User: The target is a Bacillaceae membrane fusion protein with a biotin-lipoyl-like domain.
Target sequence: MYFDVVLSPFYGEIERVSIKGESRIYEWEPLFTIKTADGMVKTIQTGISGEIQSLEVQEGDQVIPGMVLAYVKEDLFATGTE
Starting antibody Fv, numbered sequentially along each chain: VH: QVQLQQSDAELVKPGASVKISCKASGYDFTRTAIHWVKQKPEQGLEWIGYINAVLDTIKYNEKFKGKATLTADKSSSTAYMQLNSLTSEDSAVYFCKMGSRFYWGQGTTLTVSS VL: DIVMTQSQKFMSTSLGNRVSVTCKASQNIYNRVAWFQQKPGQSPKTLIYSASNRFSGVPDRFTGSGSGTDFTLTINNVQSEDLAEYFCQQSYSGTLTFGGGTKLEIK

Structure prediction before any mutation:
């Protein structure tokens, strides 16, 4: 079973979580917003599609670059297309 | 098995338009975006853009805005790329690909000849 | 844009040898690199995703390594069918960019 991660690229505070645990995500879907120290709001997206296995953050949490925001069971089409 | 079947090679005149199709089978068309890539001999690979048919979102490489138009038909699991105002610079092999990392179509050769 | 640089355009080797194809990203892209093989006259084929994960059906003599900005595709025990061009690709941003490619010749 393959898990991949959604990472924060920024320092900041999670402003909005647009996904739920055990929900499906689509490639380049907006997943989170992060408010950075300068007041900018940054949208987090990923090129991974699949199902959220665990959501590691909630609104208000502080995050740093490289921090895992969610674990995803990635769609691995060779294993799911038989 | 996952398969991306592209439409046949095209030979067209400058100024024309062409619409290349990419039919997906063996997977749920709605799970990933369909990306399009241009390959010219000796010039490598250029990303054109993607379309996500579920989210109704499209992103283009700036170089291809106005040149390429991406559409998709969920009911037929087919993505399309239309190329407009063709010139010899558009002669290339065009690939669709499933998501950012996985499967490629077989390619569609476009030849724009005067 | 995130620039992916493959500094070697051509490499030549003999059967059974080990070769390494390198790729540099212009910024930290963590593990968001894929490697593709394109044999003459064919479409690209995915070898490695997420920097080090071998895609289904890919022989174990192909390995990927690296993180951050420096990535390597290693081909052990090179076979005649490995005559191909090899590309890296980033998928960290909302765009895809490709390395310029490395052509592997087998003597």
């Amino acid at each position: 079973m393959y898990f991949d991660v959604v990472l924060s690229p920024f320092y900041g505070e999670i402003e909005r979580v647009s996904i739920k645990g055990e929900s499906r995500i689509y490639e380049w879907e907006p997943l989170f917003t992060i408010k950075t120290a300068d007041g900018m709001v940054k949208t987090i997206q990923t090129g991974i599609s699949g199902e959220i296995q665990s959501l590691e953050v909630q609104e208000g949490d502080q995050v740093i670059p490289g921090m895992v925001l969610a674990y995803v069971k990635e769609d691995l089409f060779a294993t799911g297309t038989e | 098995q996952v398969q991306l079947q592209q439409s046949d090679a095209e030979l067209v005149k400058p100024g024309a338009s062409v619409k290349i199709s990419c039919k997906a089978s063996g997977y749920d068309f709605t799970r990933t975006a369909i990306h399009w890539v241009k390959q010219k001999p000796e010039q490598g690979l250029e990303w054109i853009g993607y379309i996500n048919a579920v989210l109704d979102t499209i992103k283009y490489n700036e170089k291809f805005k106005g040149k390429a138009t991406l559409t998709a038909d969920k009911s037929s699991s087919t993505a399309y790329m239309q190329l407009n105002s063709l010139t010899s610079e558009d002669s290339a092999v065009y690939f669709c690909k499933m998501g950012s990392r996985f499967y490629w179509g077989q390619g569609t050769t476009l030849t724009v000849s005067s | 844009d995130i620039v992916m640089t493959q500094s070697q355009k051509f490499m030549s080797t003999s059967l059974g040898n080990r070769v390494s194809v390198t790729c540099k990203a212009s910024q930290n892209i963590y593990n968001r690199v894929a490697w593709f093989q394109q044999k003459p006259g064919q479409s690209p084929k995915t070898l490695i995703y997420s920097a080090s994960n071998r895609f289904s059906g890919v022989p174990d003599r192909f390995t990927g390594s690296g993180s951050g900005t420096d990535f390597t595709l290693t081909i052990n025990n090179v076979q005649s069918e490995d005559l191909a061009e090899y590309f890296c690709q980033q998928s960290y941003s909302g765009t895809l960019t490709f390395g310029g490619g490395t052509k592997l010749e087998i003597k």

Model: All structures and substitution effects here are inferred from computer predictions, not measured.

User: Is the variant with heavy Y50->T, R101->Q and F102->I a poorer binder than the starting design?

Model: Yes, it is predicted to be poorer. Originally, heavy Y50 rests on target W28, heavy R101 forms salt bridges with target D4 and E74, and heavy F102 lies against target E74 and F77. The variant cannot be placed reliably, plausibly because it sheds both aromatic packing and charge pairing.

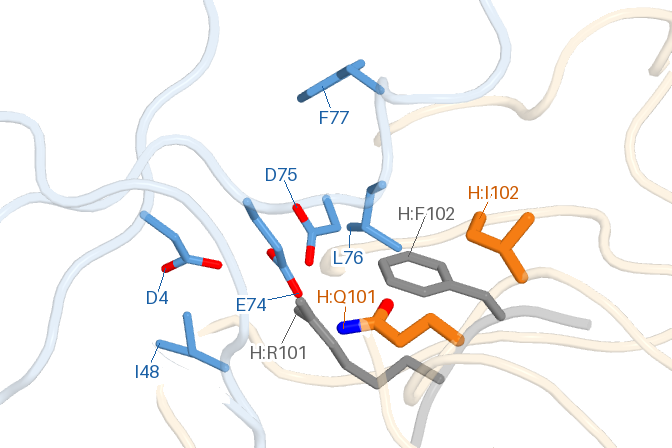
Heavy R101->Q and F102->I near target D4, E74 and F77, with old side chains gray, new ones orange and target residues blue. The close-ups each come from a single predicted structure, whose polar contacts are dashed; a bond that most other predictions lack is treated as absent in the text.

User: Say we engineer in heavy A33->R, heavy L55->F and light G94->Y. Gain, loss or no real change?

Model: A predicted loss. Heavy A33 sits against target E27 and hydrogen-bonds to it through the backbone, heavy L55 contacts target Y26 and E29, and light G94 grazes target W28. Every replacement is bulkier, so crowding may explain why no clear binding mode emerges.

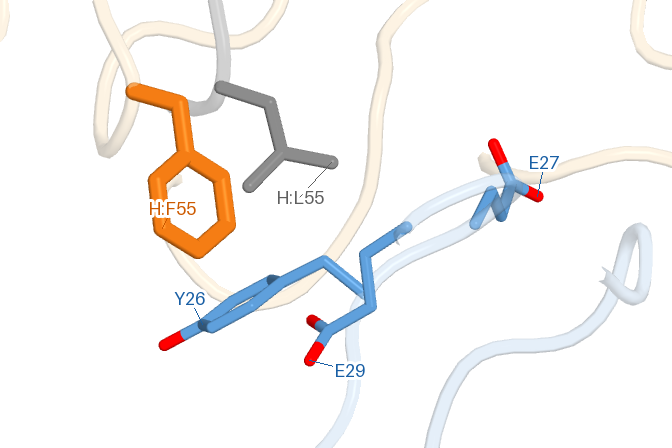
Heavy L55->F near target Y26, E27 and E29.

User: Is binding enhanced by heavy M98->I and S100->A?

Model: No, predicted binding is essentially unaltered, so neither is kept. Heavy A100 retains serine's hydrogen bond to target E27, which uses the binder's backbone. Heavy I98 gives up methionine's contact with target F77, apparently at little cost.

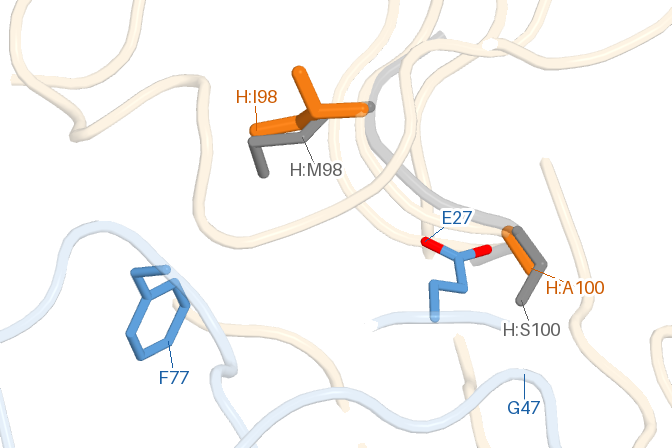
Heavy S100->A and M98->I near target E27, G47 and F77.

User: With heavy L55->A, heavy G99->R and light Y30->R, would the binder lose grip?

Model: Yes, its modelled grip loosens, and its placement becomes uncertain. Alanine offers target Y26 and E29 less surface than leucine. Arginine may crowd heavy 99, where glycine skims target E27, and seems ill suited to target L7 and G66, where light Y30 lays its ring.

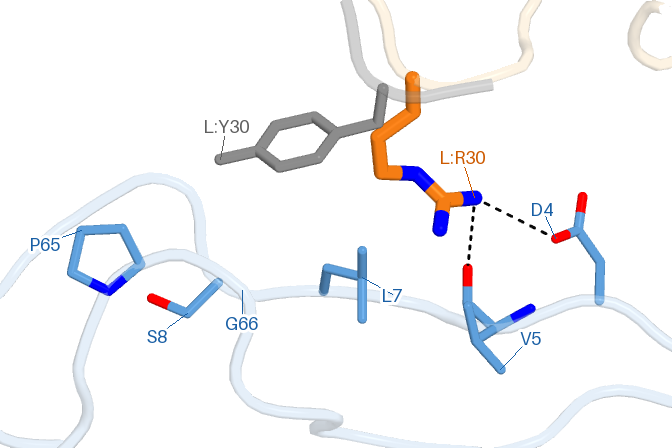
Light Y30->R near target L7, P65 and G66.

User: Gain, loss or no change from heavy T32->I, light N31->S and light R32->Y?

Model: A computed loss, with no dependable pose. Heavy T32 contacts target F77, and light N31 only brushes target D4. Light R32 forms a salt bridge with target D4 and hydrogen-bonds to target V5's backbone, making the removal of its charge a plausible culprit.

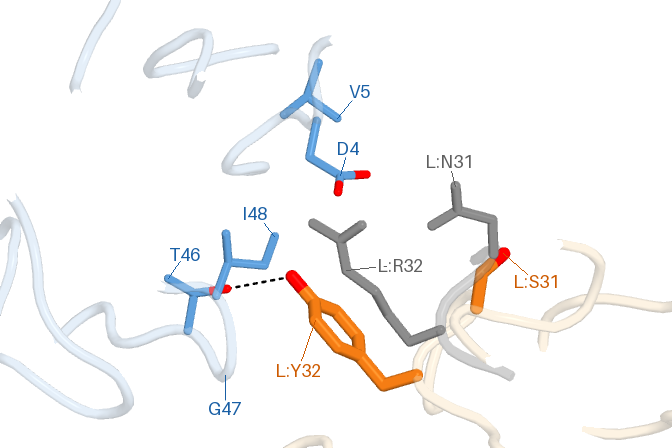
Light R32->Y and N31->S near target D4 and V5.

User: Were the binder to carry heavy Y27->A, A33->R and F102->D, how would it fare?

Model: Likely worse than the running best, and no pose is convincing. The rings of heavy Y27 and F102 both meet target F77, and both disappear. Aspartate may also repel target E74, while arginine, despite its complementary charge, may not fit beside target E27.

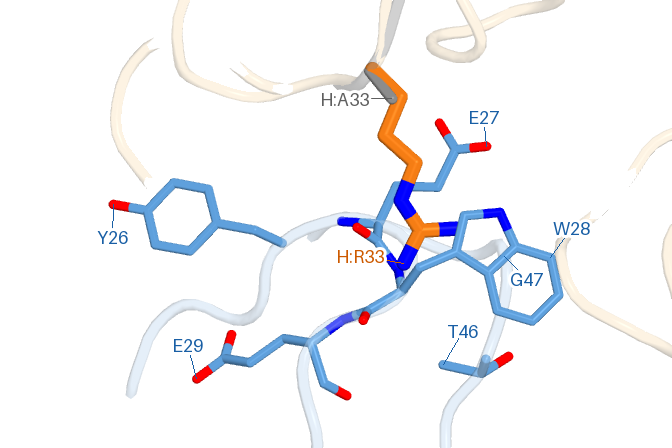
Heavy A33->R near target Y26, E27 and W28, with the variant laid onto the earlier pose.

User: Is the heavy G26->Y, S100->G and R101->Y variant a poorer binder?

Model: Yes, it is predicted to be poorer, with its position unresolved. Heavy G26 has no consistent target contact. Glycine may loosen the loop where heavy S100 bonds to target E27, and tyrosine cannot reproduce heavy R101's salt bridges with target D4 and E74.

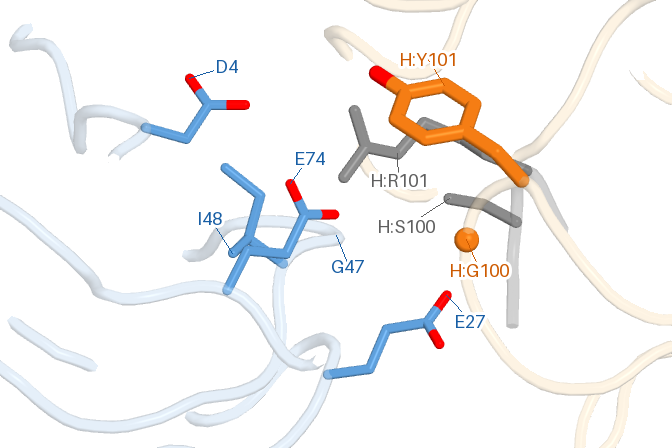
Heavy R101->Y and S100->G near target D4, E27 and E74, with the variant laid onto the earlier pose.

User: Say we introduce heavy V54->Y, L55->V and R101->K. Any change in binding?

Model: No real change is predicted, so the starting design stays. Heavy Y54 meets target Y26 as valine does, while heavy V55 keeps only target E29. Heavy K101 still pairs with target E74, although both it and light S50 lose target D4. This suggests a positive charge near target E74 matters more than arginine itself.

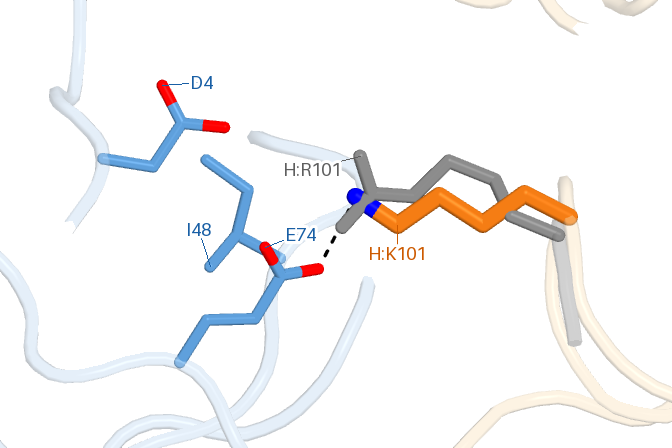
Heavy R101->K near target D4, I48 and E74.

User: Is binding enhanced by heavy Y27->L, light Y49->Q and light Y92->E?

Model: No, predicted binding is diminished, and the docking is unclear. Heavy Y27 leans on target F77, light Y49 grazes target Y2 and E74, and light Y92 grazes target P9 and W28. Lost aromatic surface or added negative charge against this acidic target could be responsible.

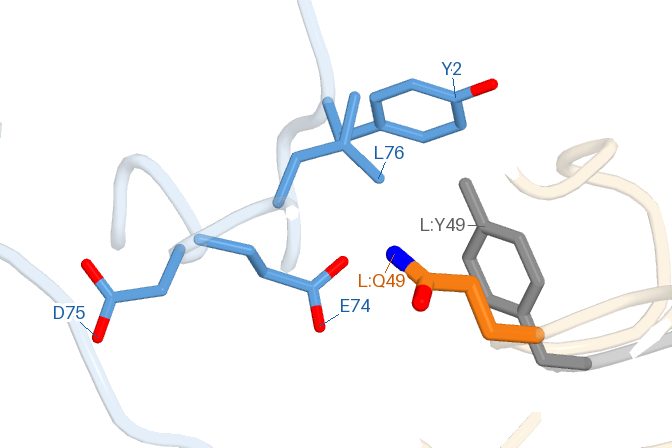
Light Y49->Q near target Y2, E74 and L76.

User: Would heavy N52->Q, light Y30->F and light G94->I loosen the grip?

Model: No, the modelled grip tightens, and this design becomes the running best. Heavy 52 trades a hydrogen bond to target E27's backbone for contact with target Y26. Light 30 shifts from target L7 and G66 to P9, P65 and G66, and light I94 now presses on target W28. The added nonpolar contact may outweigh losses elsewhere, including light R32's bond to target V5.

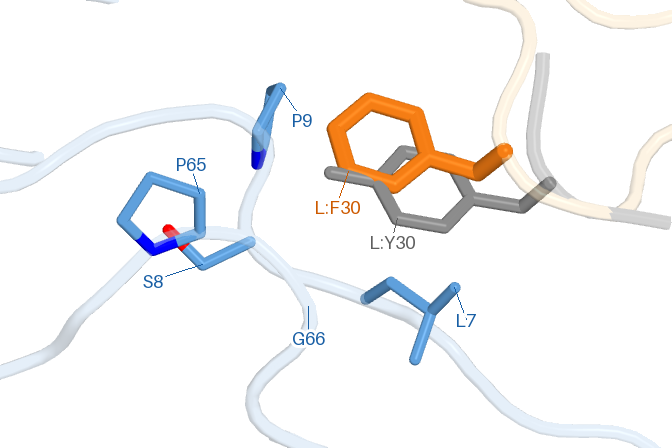
Light Y30->F near target L7, P9, P65 and G66.

User: Gain, loss or no change from heavy A33->F, G99->H and S100->N?

Model: A large predicted loss, leaving no trustworthy pose. In the running best, heavy A33 bonds to target E27, heavy G99 skims target E27 and L76, and heavy S100 bonds to target G47's backbone. These small residues probably allow a close approach that larger ones obstruct.

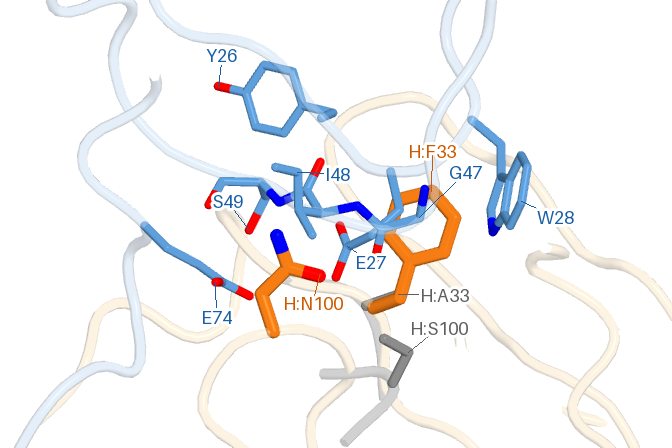
Heavy S100->N and A33->F near target E27, W28 and G47, with the variant laid onto the earlier pose.

User: How would heavy Y50->N, light S56->A and light S91->R fare?

Model: Likely far worse than the running best, with no settled placement. Light S56 has no lasting target contact, so suspicion falls around target W28. Asparagine removes the heavy Y50 ring resting on it, and arginine adds bulk where light S91 just reaches it.

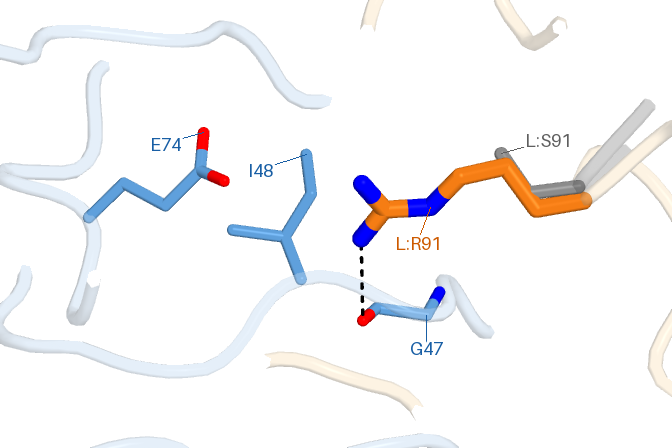
Light S91->R near target G47, I48 and E74.

User: Is the heavy L55->Y and light F30->A variant a poorer binder?

Model: Yes, far poorer in the prediction, which finds no clear pose. Alanine cannot cover target P9, P65 and G66 as light F30 does. Tyrosine may also be too bulky where heavy L55 meets target Y26.

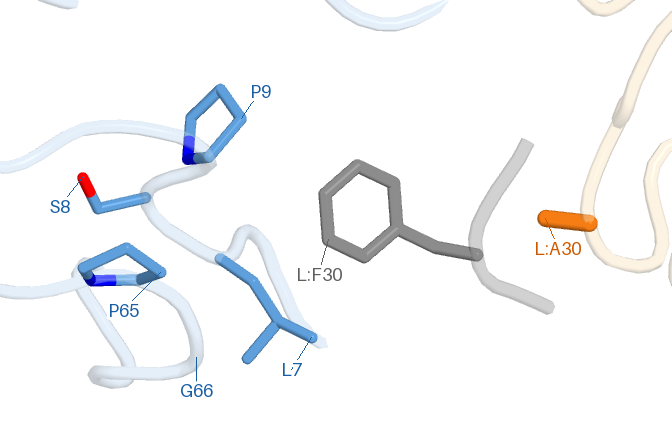
Light F30->A near target P9, P65 and G66.

User: Say we engineer in heavy V54->P and light Y49->P. Gain, loss or no real change?

Model: A predicted gain, and both carry forward. The prolines keep their predecessors' partners, target Y26 for heavy 54 and target F77 for light 49. Elsewhere, light S50 reaches target F77, light N53 meets target Y2, and light R32 regains target V5, while heavy R31 and A33 lose backbone hydrogen bonds. A subtle reseating may be responsible, since the substituted residues' own contacts explain little.

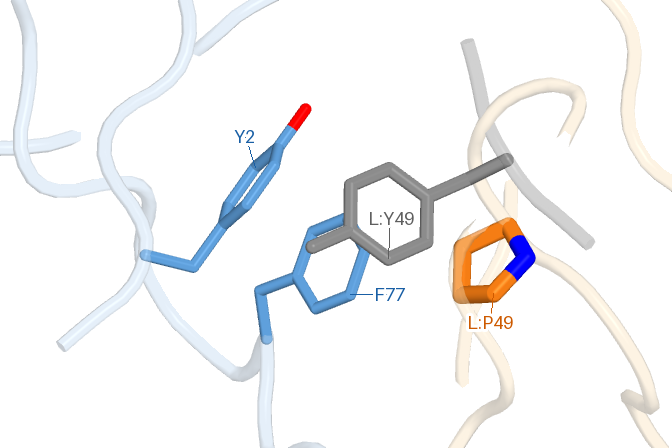
Light Y49->P near target Y2 and F77.

User: Is binding enhanced by heavy R31->Y, heavy R101->N and light P49->V?

Model: No, predicted binding is greatly diminished, and the pose shifts. Heavy 31 loses salt bridges with target E51 and D75 and merely brushes target V68. Heavy 101 exchanges target D4 and E74 for a hydrogen bond to target Q53's backbone, and light 49 leaves target F77. The arginines probably help anchor the earlier orientation.

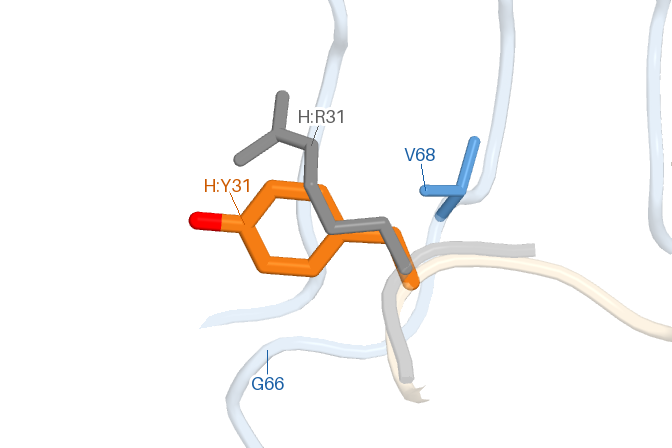
Heavy R31->Y near target G66 and V68, with the old binder laid onto the new pose.

User: With heavy P54->V, light Y92->L and light I94->S, would the binder lose grip?

Model: No, its computed grip tightens, making this the running best. Heavy 54 stays on target Y26 and light 94 on target W28, while light 92 grazes target L7 and W28 instead of P9 and W28. The gain may arise elsewhere: heavy R31 loses target E51 but gains target Y26 and a backbone hydrogen bond with target E27, and heavy T32 moves from target D75 and L76 onto E27.

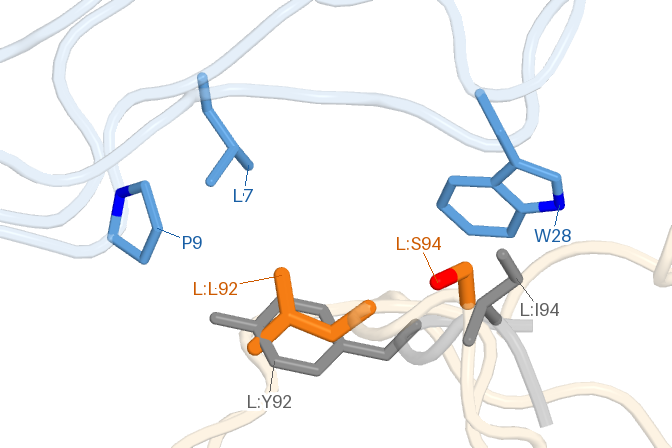
Light Y92->L and I94->S near target L7, P9 and W28.

User: Gain, loss or no change from heavy Y50->W, light F30->I and light S91->G?

Model: A large predicted loss. Light I30 touches only target L7, whereas phenylalanine also spans target P9, P65 and G66. Heavy W50 still rests on target W28 and light G91 still grazes it, but heavy H35 loses its hydrogen bond there. Both patches may be less well fitted.

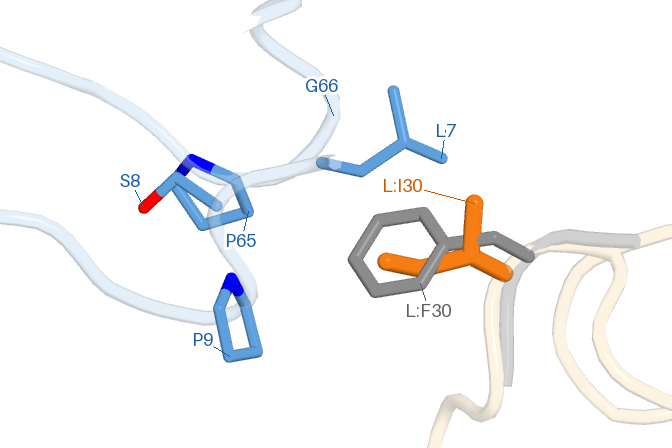
Light F30->I near target L7, P9, P65 and G66.

User: Which design is best overall, and what does this target want?

Model: The best carries heavy N52->Q with light Y30->F, Y49->P, Y92->L and G94->S. It is predicted to bind far better than the start, though its modelled interface is only moderately certain.
Its sequence: VH: QVQLQQSDAELVKPGASVKISCKASGYDFTRTAIHWVKQKPEQGLEWIGYIQAVLDTIKYNEKFKGKATLTADKSSSTAYMQLNSLTSEDSAVYFCKMGSRFYWGQGTTLTVSS VL: DIVMTQSQKFMSTSLGNRVSVTCKASQNIFNRVAWFQQKPGQSPKTLIPSASNRFSGVPDRFTGSGSGTDFTLTINNVQSEDLAEYFCQQSLSSTLTFGGGTKLEIK

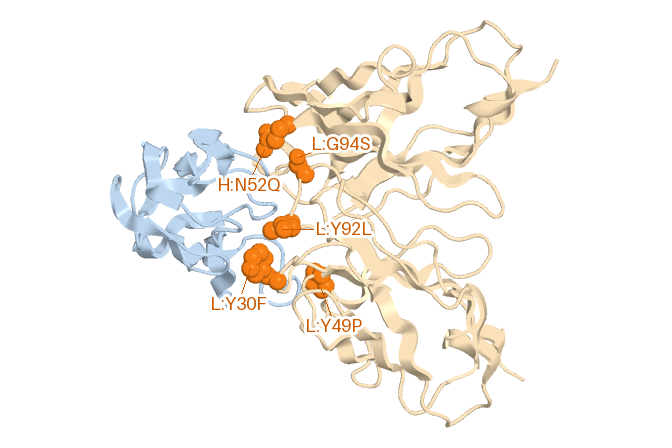
The whole final complex, with the target pale blue, the binder pale orange and side chains that differ from the start as orange spheres.

Because substitutions come in groups, each position's role is an inference. The predictions favor positive charges facing the target's acids: heavy R31 at D75, arginine or lysine at heavy 101 for E74, and light R32 at D4. They favor aromatic rings on its nonpolar patches: light F30 across L7, P9, P65 and G66, heavy Y50 on W28, and heavy Y27 and F102 around L76 and F77.

Near target E27, they favor small residues at heavy 33, 99 and 100, with heavy H35 hydrogen-bonding to target E27 and W28. Modest aliphatic side chains suit heavy 55, beside target Y26 and E29, and the strongest modelled designs have proline at light 49, against target F77. The predictions argue against crowding target E27, removing those positive charges, replacing heavy Y50, or losing the ring at light 30.